Side-chain changes in an antibody Fv designed against a bacterial DUF1444 family protein

The surface covered by the binder, on a bacterial DUF1444 family protein, consisted of a helix and the loop following it, together with neighbouring strands and loops. It was rich in acidic side chains, with arginines and hydrophobic residues among them. All structures and effects described here were obtained by computation, and none was measured in an experiment.

Target sequence: MYTYLQNRHLFEEGFTEDGLHSTALANLSLIPYKIHANSNIFSIIAGGDFEASMVLNKHILKYINKHFKCGVVAAIPARDIFAFAPVGEMPALRELNDVVERVGDTQDHPLVKWLIRYDGSHWSRLDG

Starting Fv: VH: EVHLQQSGPELVKPGASVKMSCKTSGYISTNSRIHWMKQSHGKSLEWIGGIKTYNGKATYNQKFKVRATLTVGRSSSTAYMDLRSLTSEDSAVYYCVRPVQRGGKTNSVWGAGTTVTVSS VL: DIVLTQSPGSLTVSLGQRATISCRASESVTSHGIPWMHWYQQKPGQSPKLLIYRGYRLAFGIPARFNGSGSGTDFALTINPVEADDVATYFCQQVNDKPHTFGGGTKLEIK

Predicted structure:
Amino acid sequence: MYTYLQNRHLFEEGFTEDGLHSTALANLSLIPYKIHANSNIFSIIAGGDFEASMVLNKHILKYINKHFKCGVVAAIPARDIFAFAPVGEMPALRELNDVVERVGDTQDHPLVKWLIRYDGSHWSRLDG
Amino acid sequence: EVHLQQSGPELVKPGASVKMSCKTSGYISTNSRIHWMKQSHGKSLEWIGGIKTYNGKATYNQKFKVRATLTVGRSSSTAYMDLRSLTSEDSAVYYCVRPVQRGGKTNSVWGAGTTVTVSS
Amino acid sequence: DIVLTQSPGSLTVSLGQRATISCRASESVTSHGIPWMHWYQQKPGQSPKLLIYRGYRLAFGIPARFNGSGSGTDFALTINPVEADDVATYFCQQVNDKPHTFGGGTKLEIK
């Protein structure tokens, strides 16, 4: 049995990898995934149960650091959604907010209702 | 457990208005929405619009925007749809729908519908 | 507005067999790798019931014999095995664009 942390508890305010056990992080690295590029944003596709948790996947974070030197902004409004884009691009921000809006039409509790930013080391809430 | 109680059937003449209600019993999320759907007899559903119950902001299908108004009461437990200038084409069942989430999965809670009959 | 065309309009199957219902969108309803297509079941005299959300996700309490598939413009709902309780009309709905739109429905009957 995998023991992934509940996404809501991880993303309430200020989130870092330092708050997680090494075993939970290793289990995330075993989950197959694809990165899908679409218009101005990228989405993680991982079978529908763990996409949002993939914000903790070290291989994905390494990919982000390699290809997005100024960091990324991301949306994780449901457990099956992890979408991200380079910092500073208004069309991409609009697309990320569209993802959040579409989830809101079918769920009364988004997992994380705000956008988050990865600075190369840590995730934090995107201040507006 | 969430339930939606819709107001009773309406029999009206062309040109009249109706205001129907949708009361939620049970928990209401601080990020909750209500959608309204129209279903004419023997036909598919049409989305009329949706309203964010926490701030009263509504979005509408342009087809209905001139004649439909969505509102919420002070407690956010009751939503309303006012439909104006009715014609025979408005005879339908009108549903309110509230998306919910349980166990990481989505569902939707539907009212039983309000039947509107427009006849001369 | 995105038009959804369901086929067939009606379908008759034997108990225990597979039923497949198609829904084709006039424009792609897959955005950002996510299919924004839902499926509903409506029995006579009842409100619709959500079966599938975002292409292939089972709604809460829906048995695994219901399966959603497809992307882009072409989607399918498969019921396998069909049970007597499945006699209903089935609708697809896209929520990719506003206004949200529905297919015309497919009536499932048991022979």

Residues were numbered sequentially along each chain, without an antibody numbering scheme. Binder residues carry the prefix VH or VL, and residues without a prefix belong to the target. Each trial was made on the best design so far, called the baseline, and compared with it.

Trial 1 combined VH Q101V and VH T106V in CDR-H3. The glutamine had hydrogen-bonded to Q107 and, through its backbone, to D108, while the threonine had bonded to the backbone of target T106. Tighter binding was computed for the pair, which became the baseline. Both valines packed against Q107, and VH V101 also reached H109 while keeping the backbone bond. VH V100 gained contact with D108, and VL Y56 with G47. Nonpolar packing may have suited this loop better than hydrogen bonds that compete with water, although neither change could be credited alone.

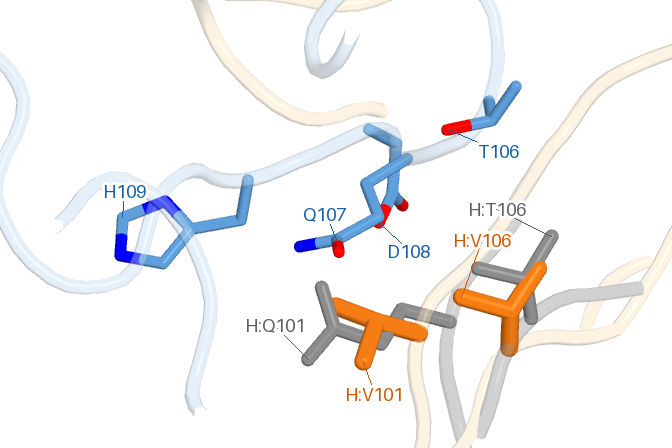
VH Q101V and VH T106V are shown with target T106, Q107, D108 and H109, with old side chains in gray, new ones in orange and target residues in blue. In every panel, a dashed line is a polar contact in that particular model; the text follows the consensus of the predictions, so the two can differ.

Trial 2 made the change VL R57L in CDR-L2. In the baseline, the arginine lay against G48, bonded to its backbone and formed a salt bridge with D49, while sitting close to R79. The change was judged a gain for predicted binding and was carried forward. The leucine rested on G48 and D80. Relief of the repulsion from R79, with packing preserved, probably outweighed the lost polar contacts.

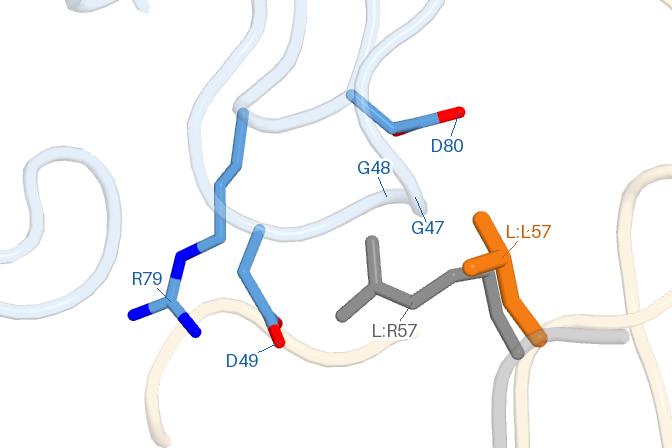
VL R57L is shown with target G47, G48, D49, R79 and D80.

Trial 3 examined VH V100L, at a CDR-H3 position that packed against D108. Modelled binding was essentially unaffected, and the valine was kept. The leucine met the same aspartate, so its extra carbon apparently found nothing further to cover.

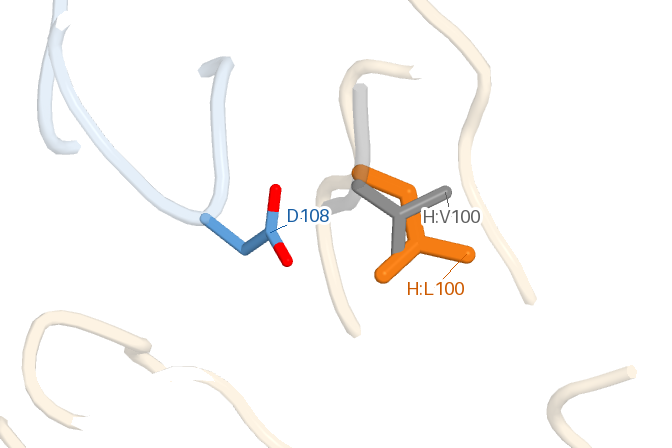
VH V100L is shown beside target D108.

Trial 4 introduced VH G104K, replacing a CDR-H3 glycine that only grazed R79. With this variant, binding was expected to decrease relative to the baseline, and it was set aside. The lysine made no more contact than the glycine had, while VL Y56 and VL L57 lost their packing on G47 and G48, respectively. A positive charge near R79 may have been unfavorable and disturbed the neighbouring contacts.

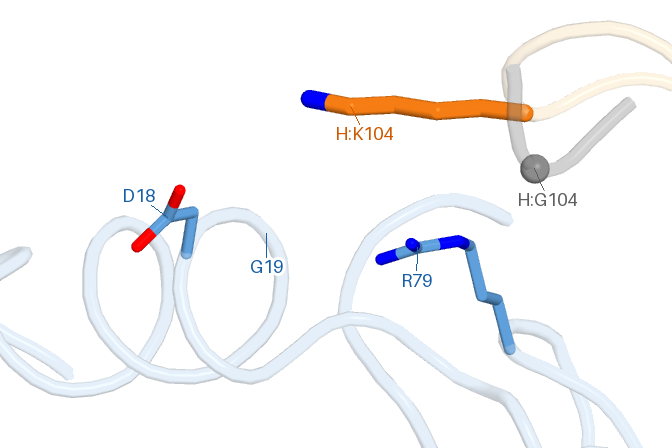
VH G104K is shown with target D18, G19 and R79.

Trial 5 tested VH V106S, where the valine lay against Q107. Predicted binding held steady, and the baseline stood. The serine hydrogen-bonded to Q107, and further bonds appeared elsewhere, including VL H32 to D98 and VL N96 to R102. These polar gains seemed only to balance the packing given up.

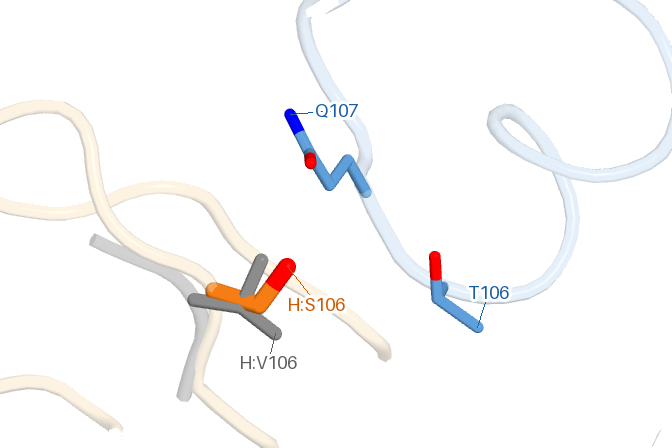
VH V106S is shown with target T106 and Q107.

Trial 6 placed VH N31V in CDR-H1, where the asparagine rested on P110. The change appeared detrimental to modelled binding and was dropped. The valine touched both P110 and D108, and VH R98 formed a salt bridge with D108, but VH S29 no longer packed against that residue. The contacts did not clearly explain the decline.

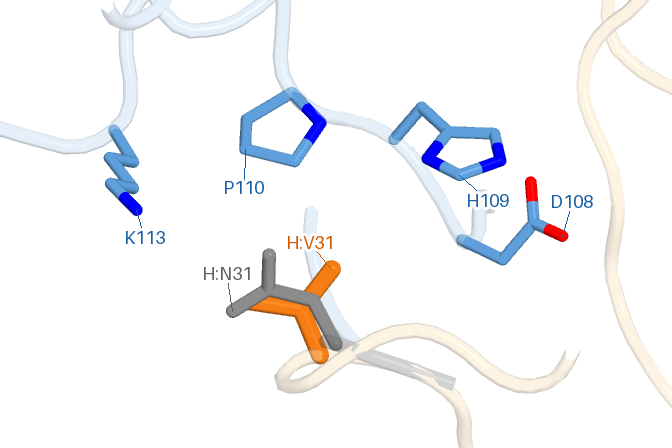
VH N31V is shown with target D108, H109, P110 and K113.

Trial 7 paired VL H32S in CDR-L1 with VL R54S in CDR-L2. The histidine had packed against I41, E95 and V99, with a hydrogen bond to E95 and another from its backbone to S43. The arginine had formed a salt bridge with D80, lain against I81 and bonded to target T106 and Q107. Weaker binding was computed for the pair, and neither change was kept. VL S32 retained I41 and E95 and added backbone bonds to N38 and E95, but lost V99. VL S54 scarcely reached D80, and VL H38 lost contact with target T106. Removal of the arginine's network was a plausible cause, though this trial could not separate the changes.

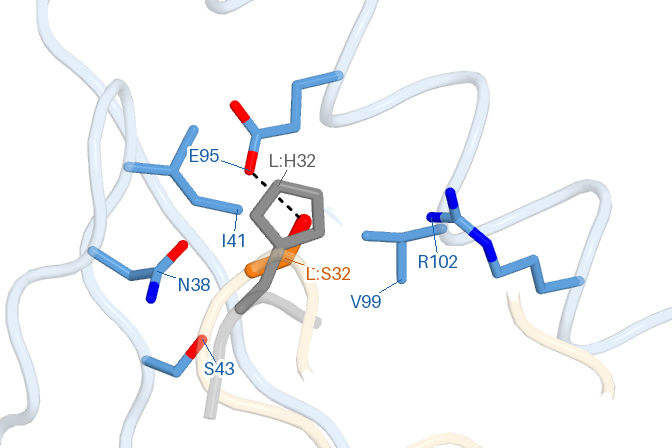
VL H32S is shown with target N38, I41, S43, E95, V99 and R102.

Trial 8 returned to the glycine at the edge of R79 with VH G104Q. The change was judged neutral for predicted binding, so the glycine remained. The glutamine packed against R79 and hydrogen-bonded to it, perhaps gaining only enough to pay for ordering a flexible side chain. Its tolerance suggested that the lysine had been penalized for charge more than for size.

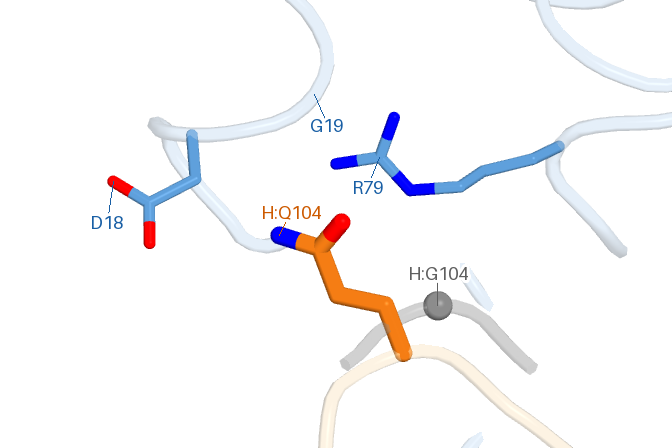
VH G104Q is shown with target D18, G19 and R79.

Trial 9 examined VH S29K together with VH G104Y. The CDR-H1 serine had touched D108 and bonded to its backbone, whereas the glycine had made only marginal contact with R79. Computed binding was little affected, and the pair was not adopted. The lysine and VH R98 both formed salt bridges with D108, and the tyrosine lay against D18 and R79. The new contacts may have merely replaced those of the serine, or the two changes may have had opposing effects.

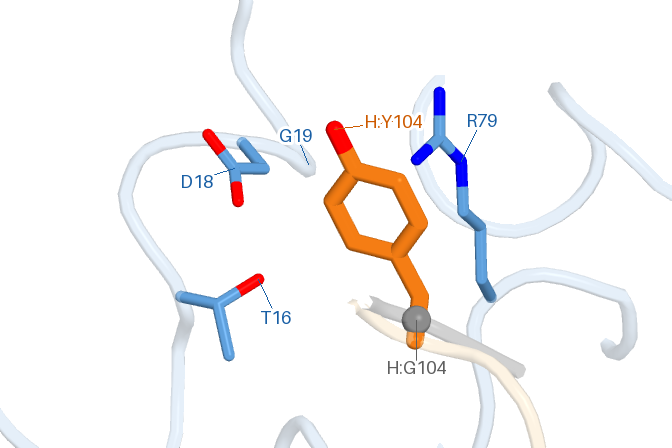
VH G104Y is shown with target T16, D18, G19 and R79.

Trial 10 made VL R54S alone, at the arginine that contacted target D80, I81, T106 and Q107. Binding was expected to fall far below that of the baseline, and the arginine was retained. The serine made only glancing contact with D80, and VL H38 again parted from target T106. The arginine's reach and charge probably let it engage two segments of the target at once. The milder loss in trial 7 hinted that VL H32S had partly compensated in that background.

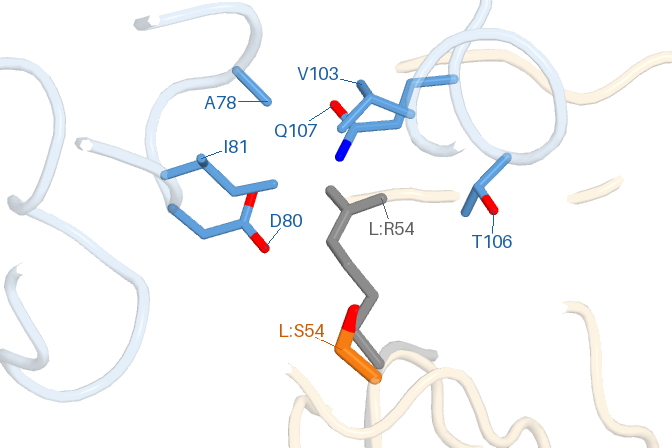
VL R54S is shown with target A78, D80, I81, V103, T106 and Q107.

Trial 11 tested VH R33Y in CDR-H1. The arginine had formed salt bridges with E101 and D105, bonded to the backbone of target G104 and packed against that glycine and D105. Predicted binding deteriorated, and the change was discarded. The tyrosine kept only the packing on D105, while nearby VH S29, VH N31 and VH H35 each lost a contact. A neutral ring was probably no substitute for a positive charge facing two carboxylates.

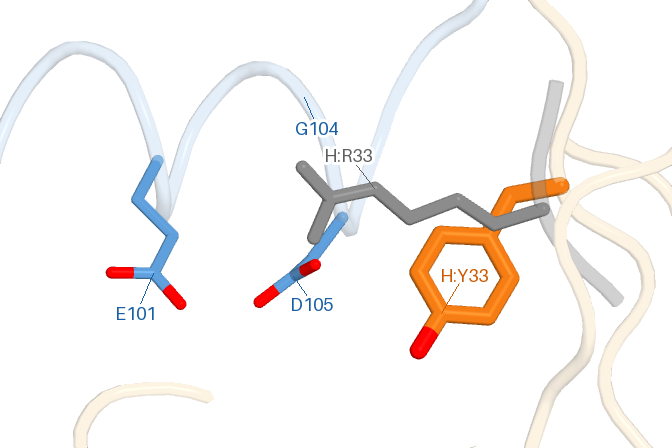
VH R33Y is shown with target E101, G104 and D105.

Trial 12 introduced VL L57V, shortening the leucine that rested on G48 and D80. The change appeared inconsequential for modelled binding, and the leucine stayed. The valine covered the same residues, and shifts elsewhere included a new salt bridge from VH K105 to D49 and lost packing of VH H35 on D105. Either aliphatic side chain seemed sufficient for this patch.

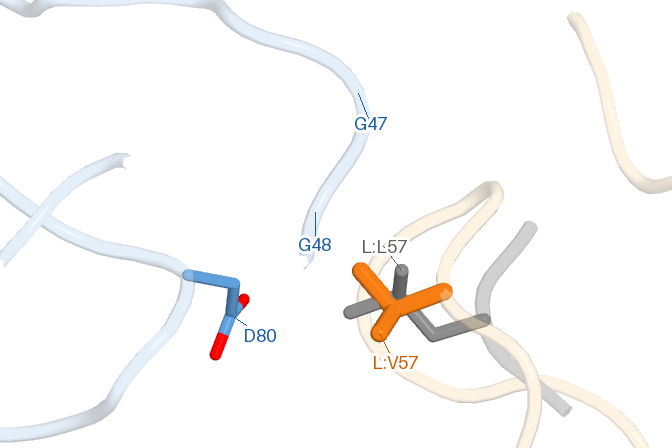
VL L57V is shown with target G47, G48 and D80.

Trial 13 made the change VH R33E, at the arginine that paired with E101 and D105 and bonded to target G104. Weaker binding was computed, and the baseline was unchanged. The glutamate placed its negative charge near D105, the salt bridge from VH K52 to E101 disappeared, and VH N31 and VH H35 lost packing. Together with the tyrosine result, this suggested that the acidic end of the helix favored a positive partner.

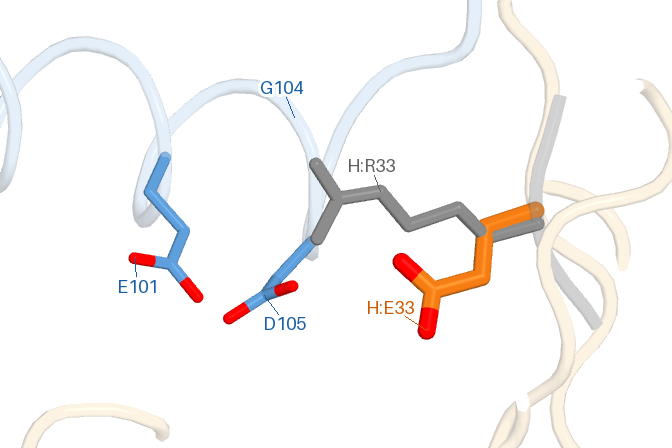
VH R33E is shown with target E101, G104 and D105.

Trial 14 tested VH S32N, at a CDR-H1 serine that only brushed D108. The change was judged a large loss for predicted binding and was rejected. The asparagine likewise hardly met D108, so the interface contacts did not account for the result. One possibility was that the larger side chain strained the loop carrying VH R33.

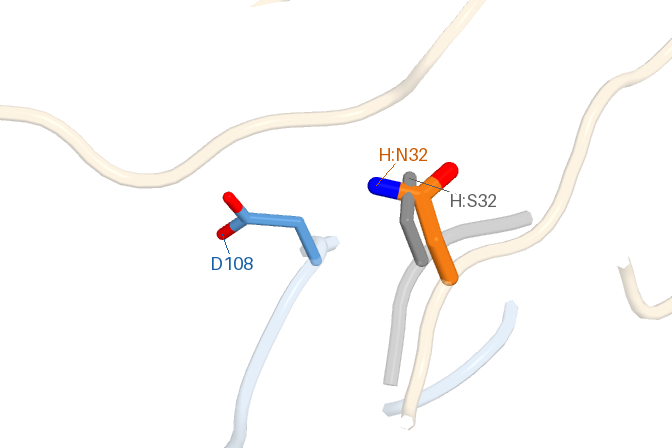
VH S32N is shown beside target D108.

Trial 15 examined VH P99S in CDR-H3, where the proline lay across target D105, T106 and Q107. Modelled binding was about the same, and the proline was kept. The serine bonded to the backbone of target T106 and made a backbone-to-backbone bond with D108. Elsewhere, VH R98 gained a salt bridge with D108, while VH K52 lost its bridge with E101 and VH S29 and VH H35 lost packing. The gains and losses apparently cancelled.

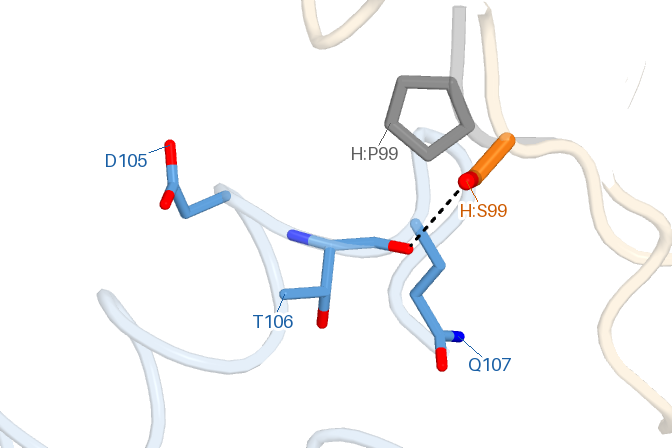
VH P99S is shown with target D105, T106 and Q107.

Trial 16 introduced VL H32Y, at the histidine that touched I41, E95 and V99 and bonded to S43 and E95. Binding was expected to increase, and this variant became the baseline. The tyrosine kept the packing and the backbone bond to S43, extended onto D98 and R102, and hydrogen-bonded to D98 in place of E95. VL G33 gained a backbone bond to N38, and VL N96 a further bond to R102. The larger ring probably filled the space between strand and helix more completely.

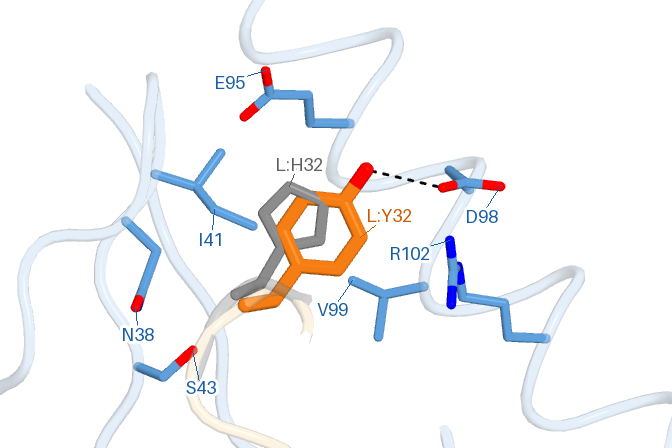
VL H32Y is shown with target N38, I41, S43, E95, D98, V99 and R102.

Trial 17 tested VL Y32K, replacing the ring that spanned I41, E95, D98, V99 and R102. Predicted binding deteriorated, and the tyrosine was retained. The lysine kept I41 and S43 and formed a salt bridge with E95, but gave up D98, V99 and R102. The new bonds from VL G33 and VL N96 also vanished. The charge pair seemed to be worth less than broad aromatic packing.

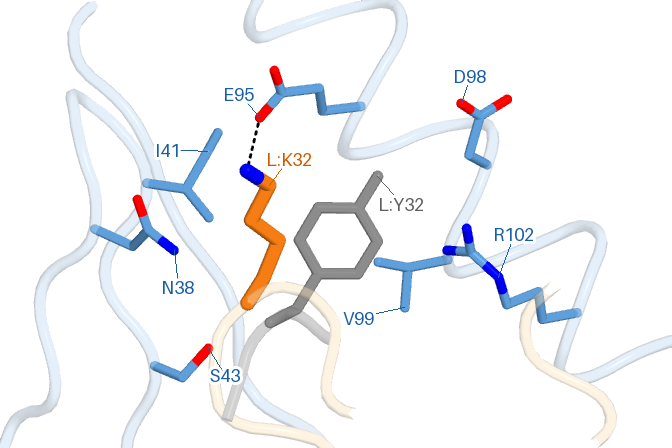
VL Y32K is shown with target N38, I41, S43, E95, D98, V99 and R102.

The best design overall was that of trial 16, carrying VH Q101V, VH T106V, VL R57L and VL H32Y. It was predicted to bind far better than the starting Fv, and its interface was modelled with confidence.

Final Fv: VH: EVHLQQSGPELVKPGASVKMSCKTSGYISTNSRIHWMKQSHGKSLEWIGGIKTYNGKATYNQKFKVRATLTVGRSSSTAYMDLRSLTSEDSAVYYCVRPVVRGGKVNSVWGAGTTVTVSS VL: DIVLTQSPGSLTVSLGQRATISCRASESVTSYGIPWMHWYQQKPGQSPKLLIYRGYLLAFGIPARFNGSGSGTDFALTINPVEADDVATYFCQQVNDKPHTFGGGTKLEIK

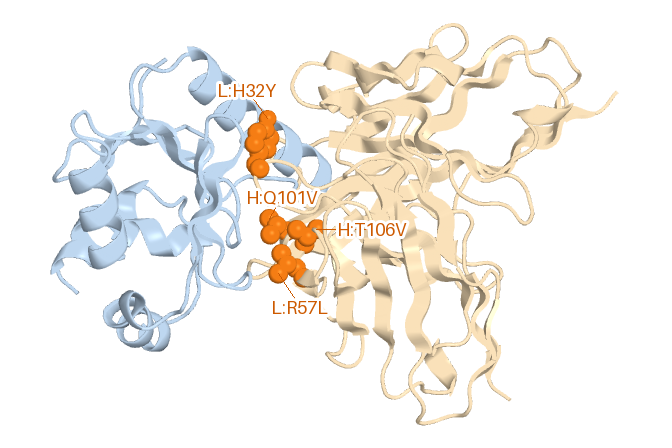
The whole final complex is shown with the target in pale blue, the binder in pale orange and the side chains that differ from the start as orange spheres.

Taken together, the predictions favored arginines where they met acidic residues and also made hydrogen bonds and packing contacts: VH R33 at E101 and D105, and VL R54 between D80 and target T106 and Q107. They favored tyrosine at VL 32, between I41 and the helix, and leucine or valine at VL 57, over G48 and D80. Valines at VH 101 and VH 106 were favored as a pair against Q107 and H109, although serine served about as well at VH 106. Serine at VH 99, leucine at VH 100 and glutamine at VH 104 were tolerated without benefit. The predictions argued against replacing either arginine, placing positive charge near R79, or exchanging the VL 32 ring for lysine. They also favored keeping VH N31 and especially VH S32, even though neither made extensive contact with the target.